# Mutating a nanobody against DNA polymerase III subunit epsilon

The target is DNA polymerase III subunit epsilon, the proofreading exonuclease of the bacterial replicative polymerase. The site spans helices, a strand and loops, and mixes charged side chains with nonpolar patches.

Target sequence: MREIILDTETTGISPDDGDRIVEIGCLEVEHQMPTGRTFQCYLNPERPMSQGATNITGISDAFLRDKPKFAEKVDDFLAFIGDSKLVMHNAPFDMGFLNHELALIGRPALGYDRVVDTLEIARTKFAGAKNDLNSLCRRFGVDNSGREKHGALLDSELLAEVYLELKGGRQPGLIFKQDRLDCNDQEIKQHTDTARPRRPEPLPSRLTQAEESAHQEFIKNLSAPSKWQATE

Starting nanobody: ELQLVESGGGLVQAGGSLTVSCAASGDTFSINDMGWSRQAPGKERELVAEIFYTGTILYADTVKGRFTISRDNAKNTLYLQMNSLKPEDTAMYYCAAMDKRFGYEYVHWGQGTQVTVSG

Co-folded model of the target and the binder:
């Protein structure tokens, strides 16, 4: 029951256009509870960050220039994740980048059979709702107020809390804010929504905003008119 | 550019059955969530069935038990088998794909195929 919560930051949105990973963040969980073990690295992508990616992550080309390349970190990364399930929000995005990087260095692809996609779980439970990471944090009372920039490990930590809630959580739906919650699942309650009853104005998800911004920029770069205005 | 082309619509009597299909382009078909929406005249578009890349299937309550969505990744084709059709199922049926490179919304749509159920 070892699972790895995983998130990446990238130079852009498309590995097929040559975009590369600039950060990997992994958080180990057992039975949806963080163990305290993490893996994090910044990577030199050997190309410039897009302006959109820089705005979202706060990561500059100058910062990345002296970071290791993916080939230098891949063995440590693969050793950390082992054969465990990989928990990602919108997994085809991160899997596409990871498998592109692995292919560039002649390593086997990661299989989709080991993926747990929290976006798909959320869309099953909350059909028709917004299910980006920030929206789910608001729904479950997970504090994302420190998320002004996307960081892969920070996003993995937030995703671990959301994943616990998606799997049924440490608490039933109706929760009294008194001592009734104190003992039964303390190992998973360090950031319960009942311990933080006040969530008046959660910040918008920058992950979702980044994807929306990249989508709009992509549409603007297409030459043909009106390809994407059917926005249902 | 991803293209989605629906076919198989037509006129059918109430209680009858019909299958519509959607041919999709692109190597990423198998990792996209796909769905069928419908729009009756004067109504808002309604998502009636989805199939996720994981194989998870969702139906709108109005079609549960009567409609079956399926996909054939080898042929890049999405299907909607509609049984026990009712006049209120009369609509233009649209194939849709969620391209996860561009967010969490259905962004690729076909032109639609008309299904008309006569009472």
């Amino acid at each position: 029951m070892r699972e790895i919560i995983l998130d990446t930051e990238t130079t852009g949105i498309s590995p097929d256009d040559g975009d590369r990973i600039v950060e990997i963040g992994c958080l180990e969980v057992e039975h949806q509870m963080p163990t305290g073990r993490t893996f994090q690295c910044y990577l030199n992508p050997e190309r410039p960050m897009s302006q959109g990616a820089t705005n979202i992550t706060g990561i500059s080309d100058a910062f990345l220039r002296d970071k290791p390349k993916f080939a230098e970190k891949v063995d440590d990364f693969l050793a950390f994740i082992g054969d465990s399930k990989l928990v990602m929000h919108n997994a085809p995005f991160d899997m596409g980048f990871l498998n592109h990087e692995l292919a560039l260095i002649g390593r086997p692809a990661l299989g989709y059979d080991r993926v747990v996609d929290t976006l798909e779980i959320a869309r099953t439970k909350f059909a028709g709702a917004k299910n980006d990471l920030n929206s789910l944090c608001r729904r479950f009372g997970v504090d994302n107020s420190g998320r002004e920039k996307h960081g892969a490990l920070l996003d993995s930590e937030l995703l671990a809390e959301v994943y616990l809630e998606l799997k049924g959580g440490r608490q039933p739906g109706l929760i009294f804010k008194q001592d009734r919650l104190d003992c039964n699942d303390q190992e998973i309650k360090q950031h319960t929504d009942t311990a933080r009853p006040r969530r008046p104005e959660p910040l918008p998800s920058r992950l979702t905003q980044a994807e929306e911004s990249a989508h709009q920029e992509f549409i603007k770069n297409l030459s043909a008119p009106s390809k994407w205005q059917a926005t249902e | 550019e991803l293209q989605l082309v629906e076919s198989g619509g037509g006129l059918v009597q109430a209680g009858g059955s019909l299958t519509v299909s959607c041919a999709a382009s692109g190597d990423t078909f198998s990792i996209n969530d796909m769905g069928w929406s419908r729009q009756a005249p004067g109504k808002e578009r309604e998502l009636v069935a989805e199939i996720f890349y994981t194989g998870t299937i969702l139906y709108a309550d109005t079609v549960k038990g009567r409609f079956t969505i399926s996909r054939d990744n080898a042929k890049n084709t999405l299907y909607l088998q509609m049984n026990s059709l009712k006049p209120e199922d009369t609509a233009m049926y649209y194939c849709a794909a969620m391209d996860k490179r561009f967010g969490y919304e259905y962004v690729h749509w076909g032109q639609g195929t008309q299904v008309t159920v006569s009472g």

All structures and outcomes here are computed predictions, with no experimental check. Residues are numbered sequentially along each chain, not by an antibody scheme.

The starting nanobody uses all three binding loops, CDR1, CDR2 and CDR3, many of its contacts gathering around target E120 and R123. Each trial mutates the working design, the best nanobody so far, and is compared with it.

## 1. Y to D at position 104

Binder Y104, in CDR3, rests against target L119, D132 and E211, and hydrogen-bonds to E211. The aspartate variant's affinity is estimated to be higher than that of the starting design, so the mutation is kept.

D104 makes no lasting contact, and the nanobody shifts on the target. Removing the bulky ring may allow a better overall fit, but the contacts alone do not explain the gain.

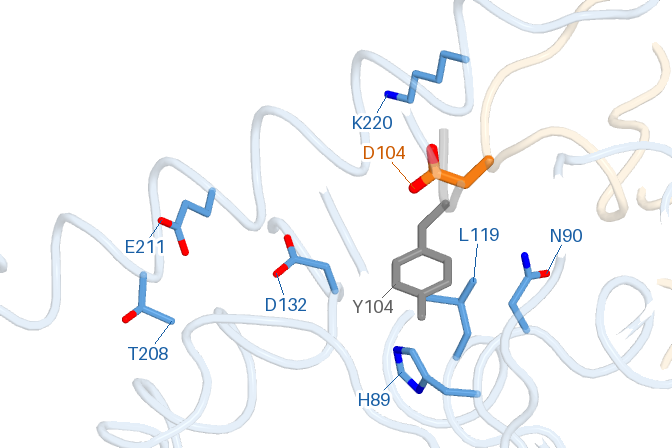
Y to D at position 104, with the old side chain gray, the new one orange and target residues, including L119, D132 and E211, blue. Dashes in these pictures mark polar contacts in a single prediction; the text follows the consensus of the predictions, so the two can differ.

## 2. F to P at position 102

Binder F102, in CDR3, has no consistent contact with the target. With proline here, the interface is predicted to become much weaker, and F102 stays.

The variant cannot be placed reliably on the target. Proline restricts the backbone and lacks an amide hydrogen, so it may distort the loop.

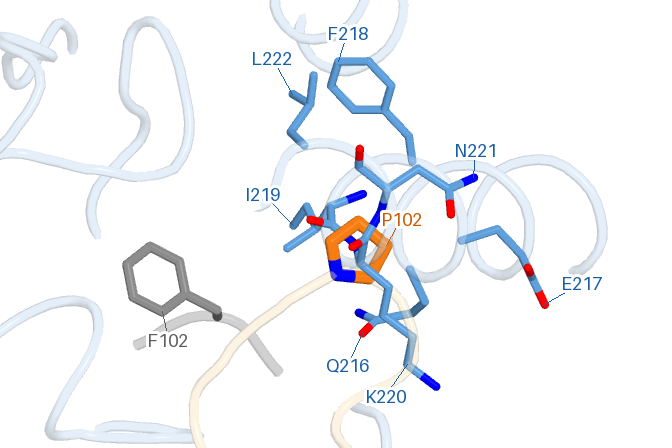
F to P at position 102, overlaid on the working design's pose, with target residues Q216 to L222.

## 3. V to A at position 107

Binder V107 is another CDR3 residue without a regular target partner. Alanine is predicted to be unfavorable for binding and is discarded.

A107 finds no partner either, although the nanobody moves and its R101 now meets target P92. The branched valine may help support the loop, a role that one extra contact elsewhere would not necessarily replace.

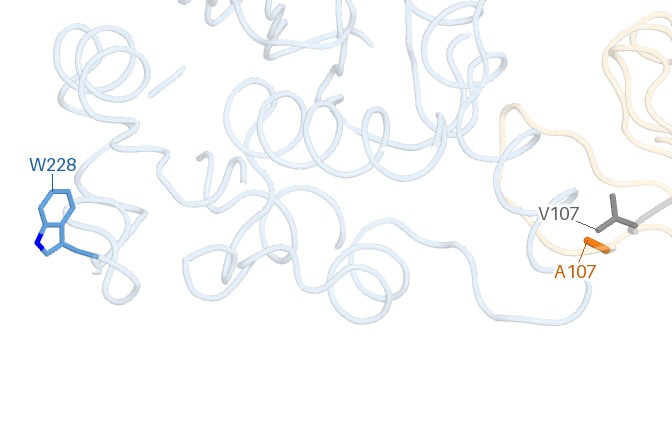
V to A at position 107, shown with target W228.

## 4. Y to N at position 53

Binder Y53, in CDR2, lies against target P92, Y112, D117 and E120, and hydrogen-bonds to D117. The mutation is predicted to weaken binding greatly, so tyrosine remains.

No dependable model of the complex emerges. Asparagine can form hydrogen bonds, but it probably lacks the reach and broad surface that let tyrosine serve polar and nonpolar neighbors at once.

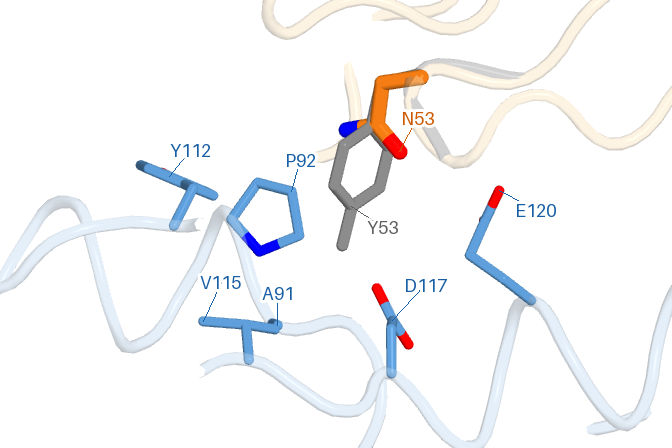
Y to N at position 53, overlaid on the working design's pose beside target P92, Y112, D117 and E120.

## 5. H to T at position 108

Binder H108, in CDR3, makes no persistent target contact. Estimated affinity is lower with threonine, and the working design is unchanged.

T108 also stays out of the interface, while the pose shifts and binder R101 again meets target P92. The contacts do not explain the loss, which may reflect a change at the base of the loop.

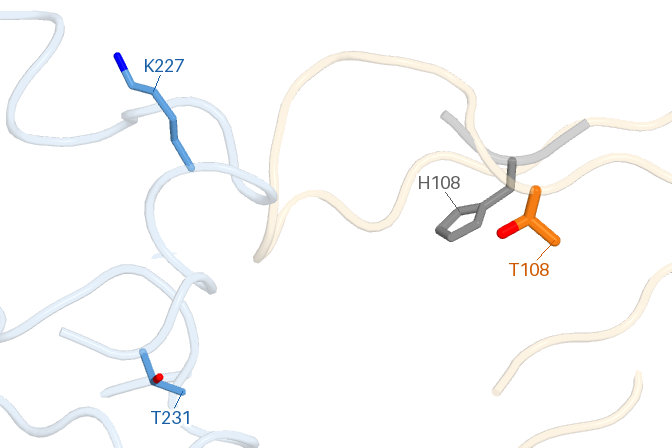
H to T at position 108, shown with target K227 and T231.

## 6. F to G at position 102

This mutation strips the side chain from binder F102, which still has no regular target partner. The modelled interface becomes weaker, so phenylalanine is retained.

G102 gains no stable contact, and the nanobody shifts. Glycine loosens a backbone whereas proline stiffens it, yet both fare worse, suggesting that phenylalanine supports a useful CDR3 shape.

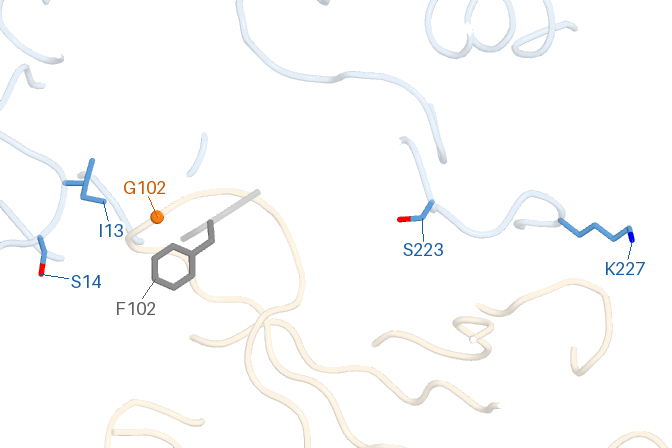
F to G at position 102, shown with target I13, S14, S223 and K227.

## 7. N to S at position 32

Binder N32, in CDR1, does not consistently touch the target. Serine is predicted to be favorable for binding and joins the working design.

The pose adjusts, but S32 makes no lasting contact to account for the gain. A smaller polar residue may simply suit the loop better.

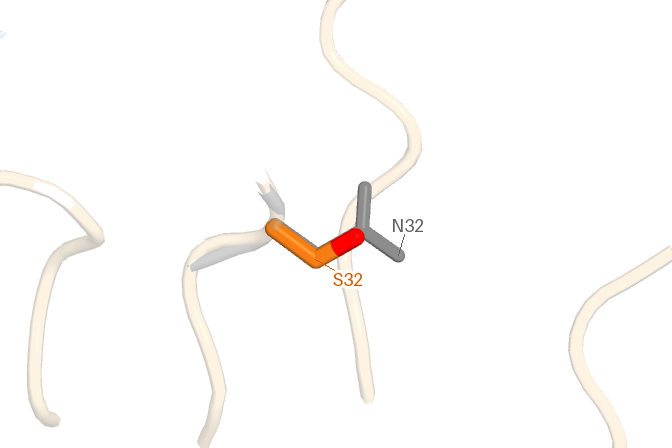
N to S at position 32, with the earlier binder overlaid on the new pose and no target residue near enough to draw.

## 8. Mutations at positions 28, 54, 58 and 104

This trial combines T to N at position 28, T to W at position 54, L to Q at position 58 and D to S at position 104. Binder T28, in CDR1, has no regular partner. In CDR2, T54 grazes target E120 and L58 grazes target R123, while D104 of CDR3 by now rests on target L119. Together, the mutations are predicted to weaken binding greatly, and none is kept.

The variant has no trustworthy placement. A bulky tryptophan might crowd the surface near target E120, but no single mutation can be blamed.

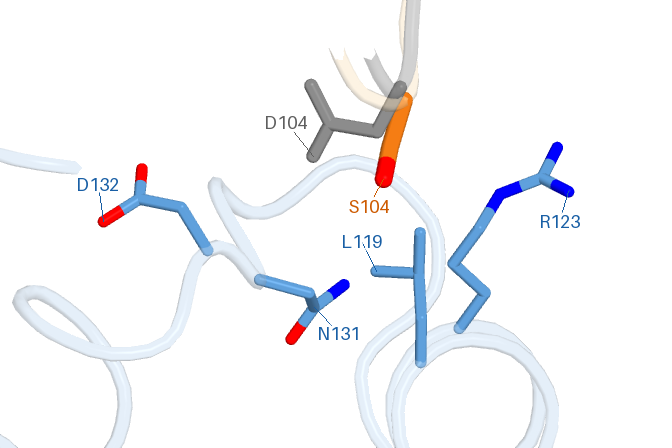
D to S at position 104, overlaid on the working design's pose near target L119, R123, N131 and D132.

## 9. K to F at position 100

Binder K100, in CDR3, touches target N90 and P92, forms a salt bridge with E120 and makes a backbone hydrogen bond to N90. The phenylalanine variant's affinity is estimated to be higher, and it becomes the working design.

In a shifted pose, F100 keeps the backbone bond and lies against target P92 and F93. Covering these nonpolar rings plausibly repays the loss of the salt bridge.

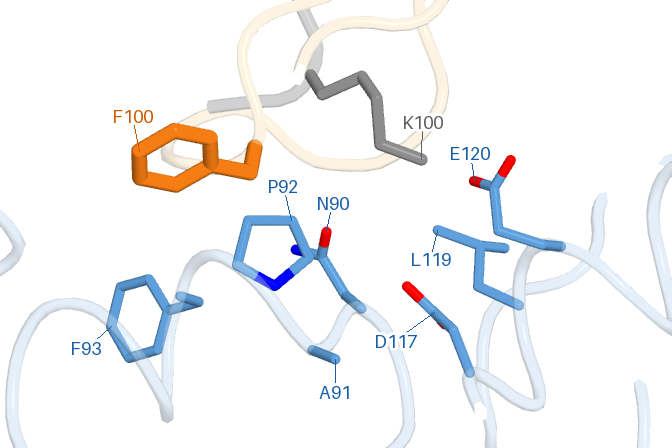
K to F at position 100, shown with target N90, P92, F93 and E120.

## 10. L to N at position 58

Binder L58 only brushes target R123 and A127. With asparagine, the interface is expected to become weaker, so leucine stays.

The nanobody shifts and N58 has no steady partner. In this setting, the amide apparently gives up a little nonpolar contact without earning a hydrogen bond.

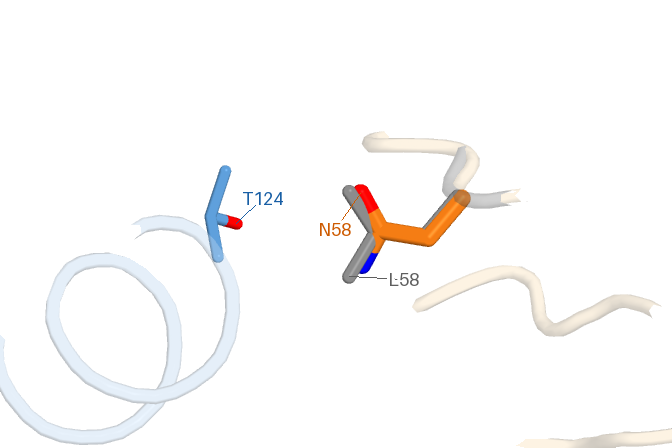
L to N at position 58, with the earlier binder overlaid on the new pose near target T124.

## 11. D to A at position 33

Binder D33, in CDR1, forms a salt bridge with target R123 but also sits near the negatively charged target E120. Alanine is computed to be favorable for binding and is carried forward.

A33 makes no lasting contact, and the nanobody adopts a different pose. Relief from charge repulsion may outweigh the lost salt bridge, particularly as binder D104 pairs with target R123 in this arrangement.

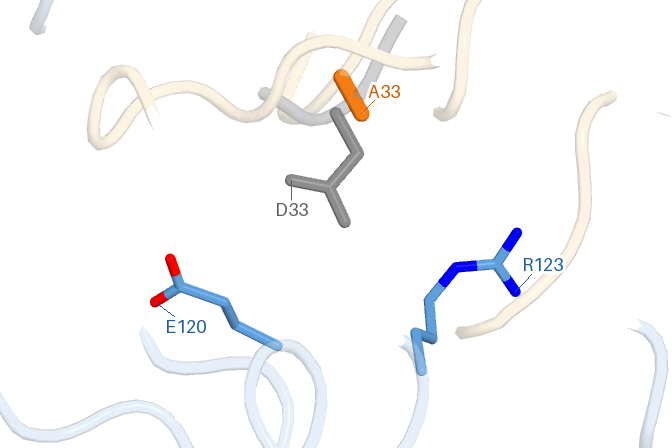
D to A at position 33, shown with target E120 and R123.

## 12. L to N at position 58, with A33 present

In the new pose, binder L58 rests against target T124. Asparagine is now predicted to leave binding about unchanged, and the working design keeps leucine.

N58 both touches and hydrogen-bonds to target T124, which probably offsets the loss of leucine's nonpolar surface. Comparison with trial 10 shows that a mutation's effect can depend on the rest of the design.

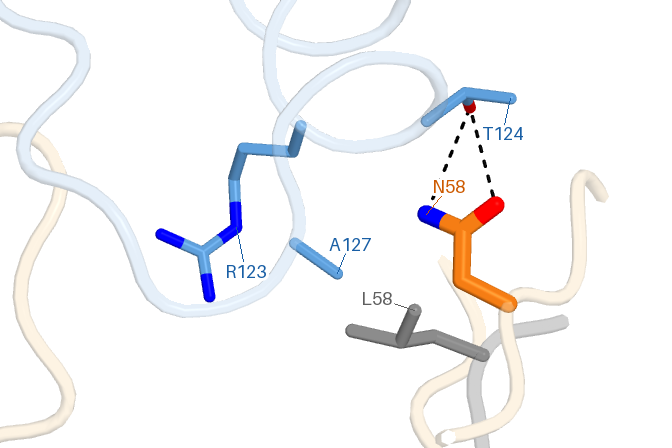
L to N at position 58, shown with target R123, T124 and A127.

## 13. Mutations at positions 28, 52, 58 and 104

This trial combines T to M at position 28, F to H at position 52, L to N at position 58 and D to T at position 104. Binder T28 lacks a regular partner, F52 in CDR2 lies against target E120 and R123, and binder L58 meets target T124. Binder D104 touches target L119 and N131, pairs with R123 and hydrogen-bonds to the N131 backbone. The variant's affinity is estimated to be higher, and all four mutations are kept.

As the pose shifts, M28 reaches target W228, H52 keeps phenylalanine's partners and N58 hydrogen-bonds to target T124. T104 touches target L119 and D132, bonding to the latter's backbone. Binder framework residue L47 also meets target A127, although binder E105 approaches the like charge of target D132. Added nonpolar contact may help, but the credit belongs to the whole set.

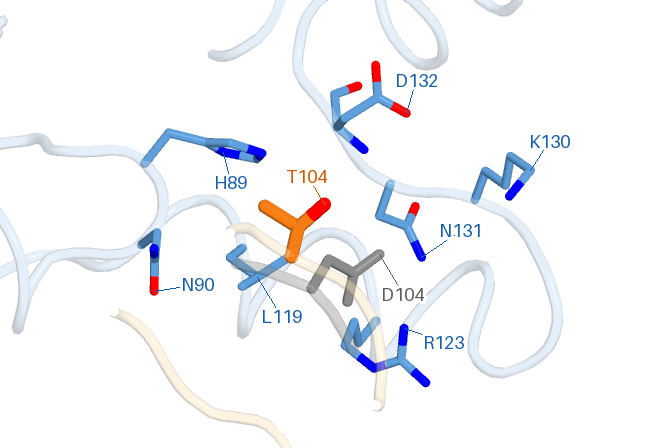
D to T at position 104, shown with target L119, R123, N131 and D132.

## 14. F to V at position 100

Binder F100 covers target P92 and F93 and makes a backbone hydrogen bond to N90. With valine, the interface is predicted to become weaker, so F100 stays.

V100 preserves these contacts and also leans on target N90, but probably covers the patch less fully. Elsewhere, binder L47 loses target A127 and binder D27 nears the like-charged target D16, which may add to the cost.

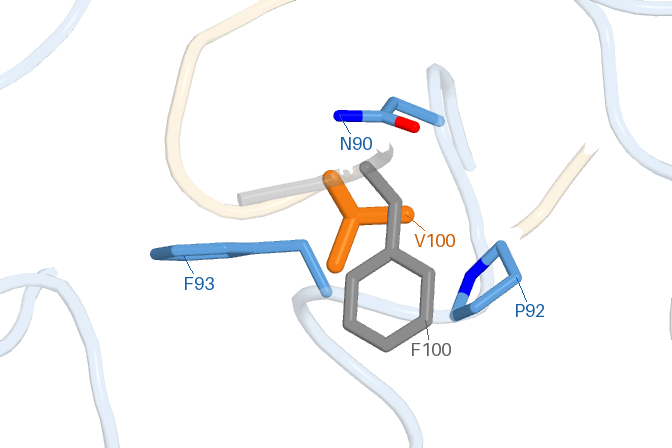
F to V at position 100, shown with target N90, P92 and F93.

## What this target wants from a binder

The best design overall comes from trial 13. It is predicted to bind far better than the start, with a confidently modelled interface.

Final nanobody: ELQLVESGGGLVQAGGSLTVSCAASGDMFSISAMGWSRQAPGKERELVAEIHYTGTINYADTVKGRFTISRDNAKNTLYLQMNSLKPEDTAMYYCAAMDFRFGTEYVHWGQGTQVTVSG

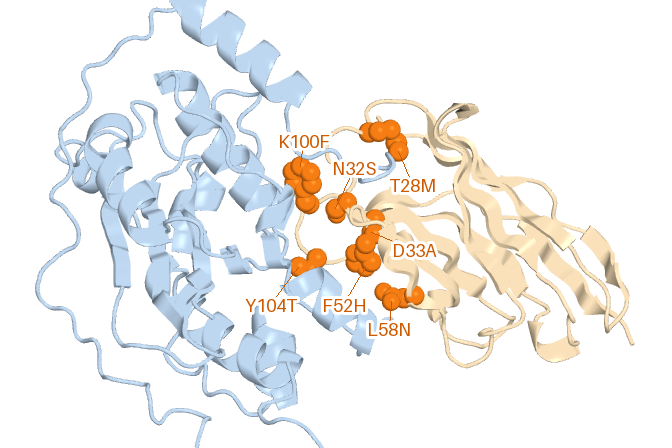
The final complex, with the target pale blue, the binder pale orange and side chains that differ from the start as orange spheres.

The predictions favor two aromatic binder residues around target P92: Y53, which also hydrogen-bonds to target D117, and F100, which also covers target F93. Near target E120 and R123, they favor a small neutral residue at binder position 33. Binder E50 supplies a salt bridge to that arginine, H52 lies against both charged residues, and T54 and T56 hydrogen-bond to the glutamate.

Around this core, the predictions favor nonpolar M28 against target W228, polar N58 beside target T124 and compact T104 beside target L119 and D132, although these and H52 earn their place only as a group. The binder's framework also takes part, through L47, R71 and N73.

In the binder, the predictions argue against an acid at position 33, shrinking the aromatics at 53 or 100, and proline or glycine at 102. They also favor S32, V107 and H108, so a loop residue without a target contact should not be assumed free to change.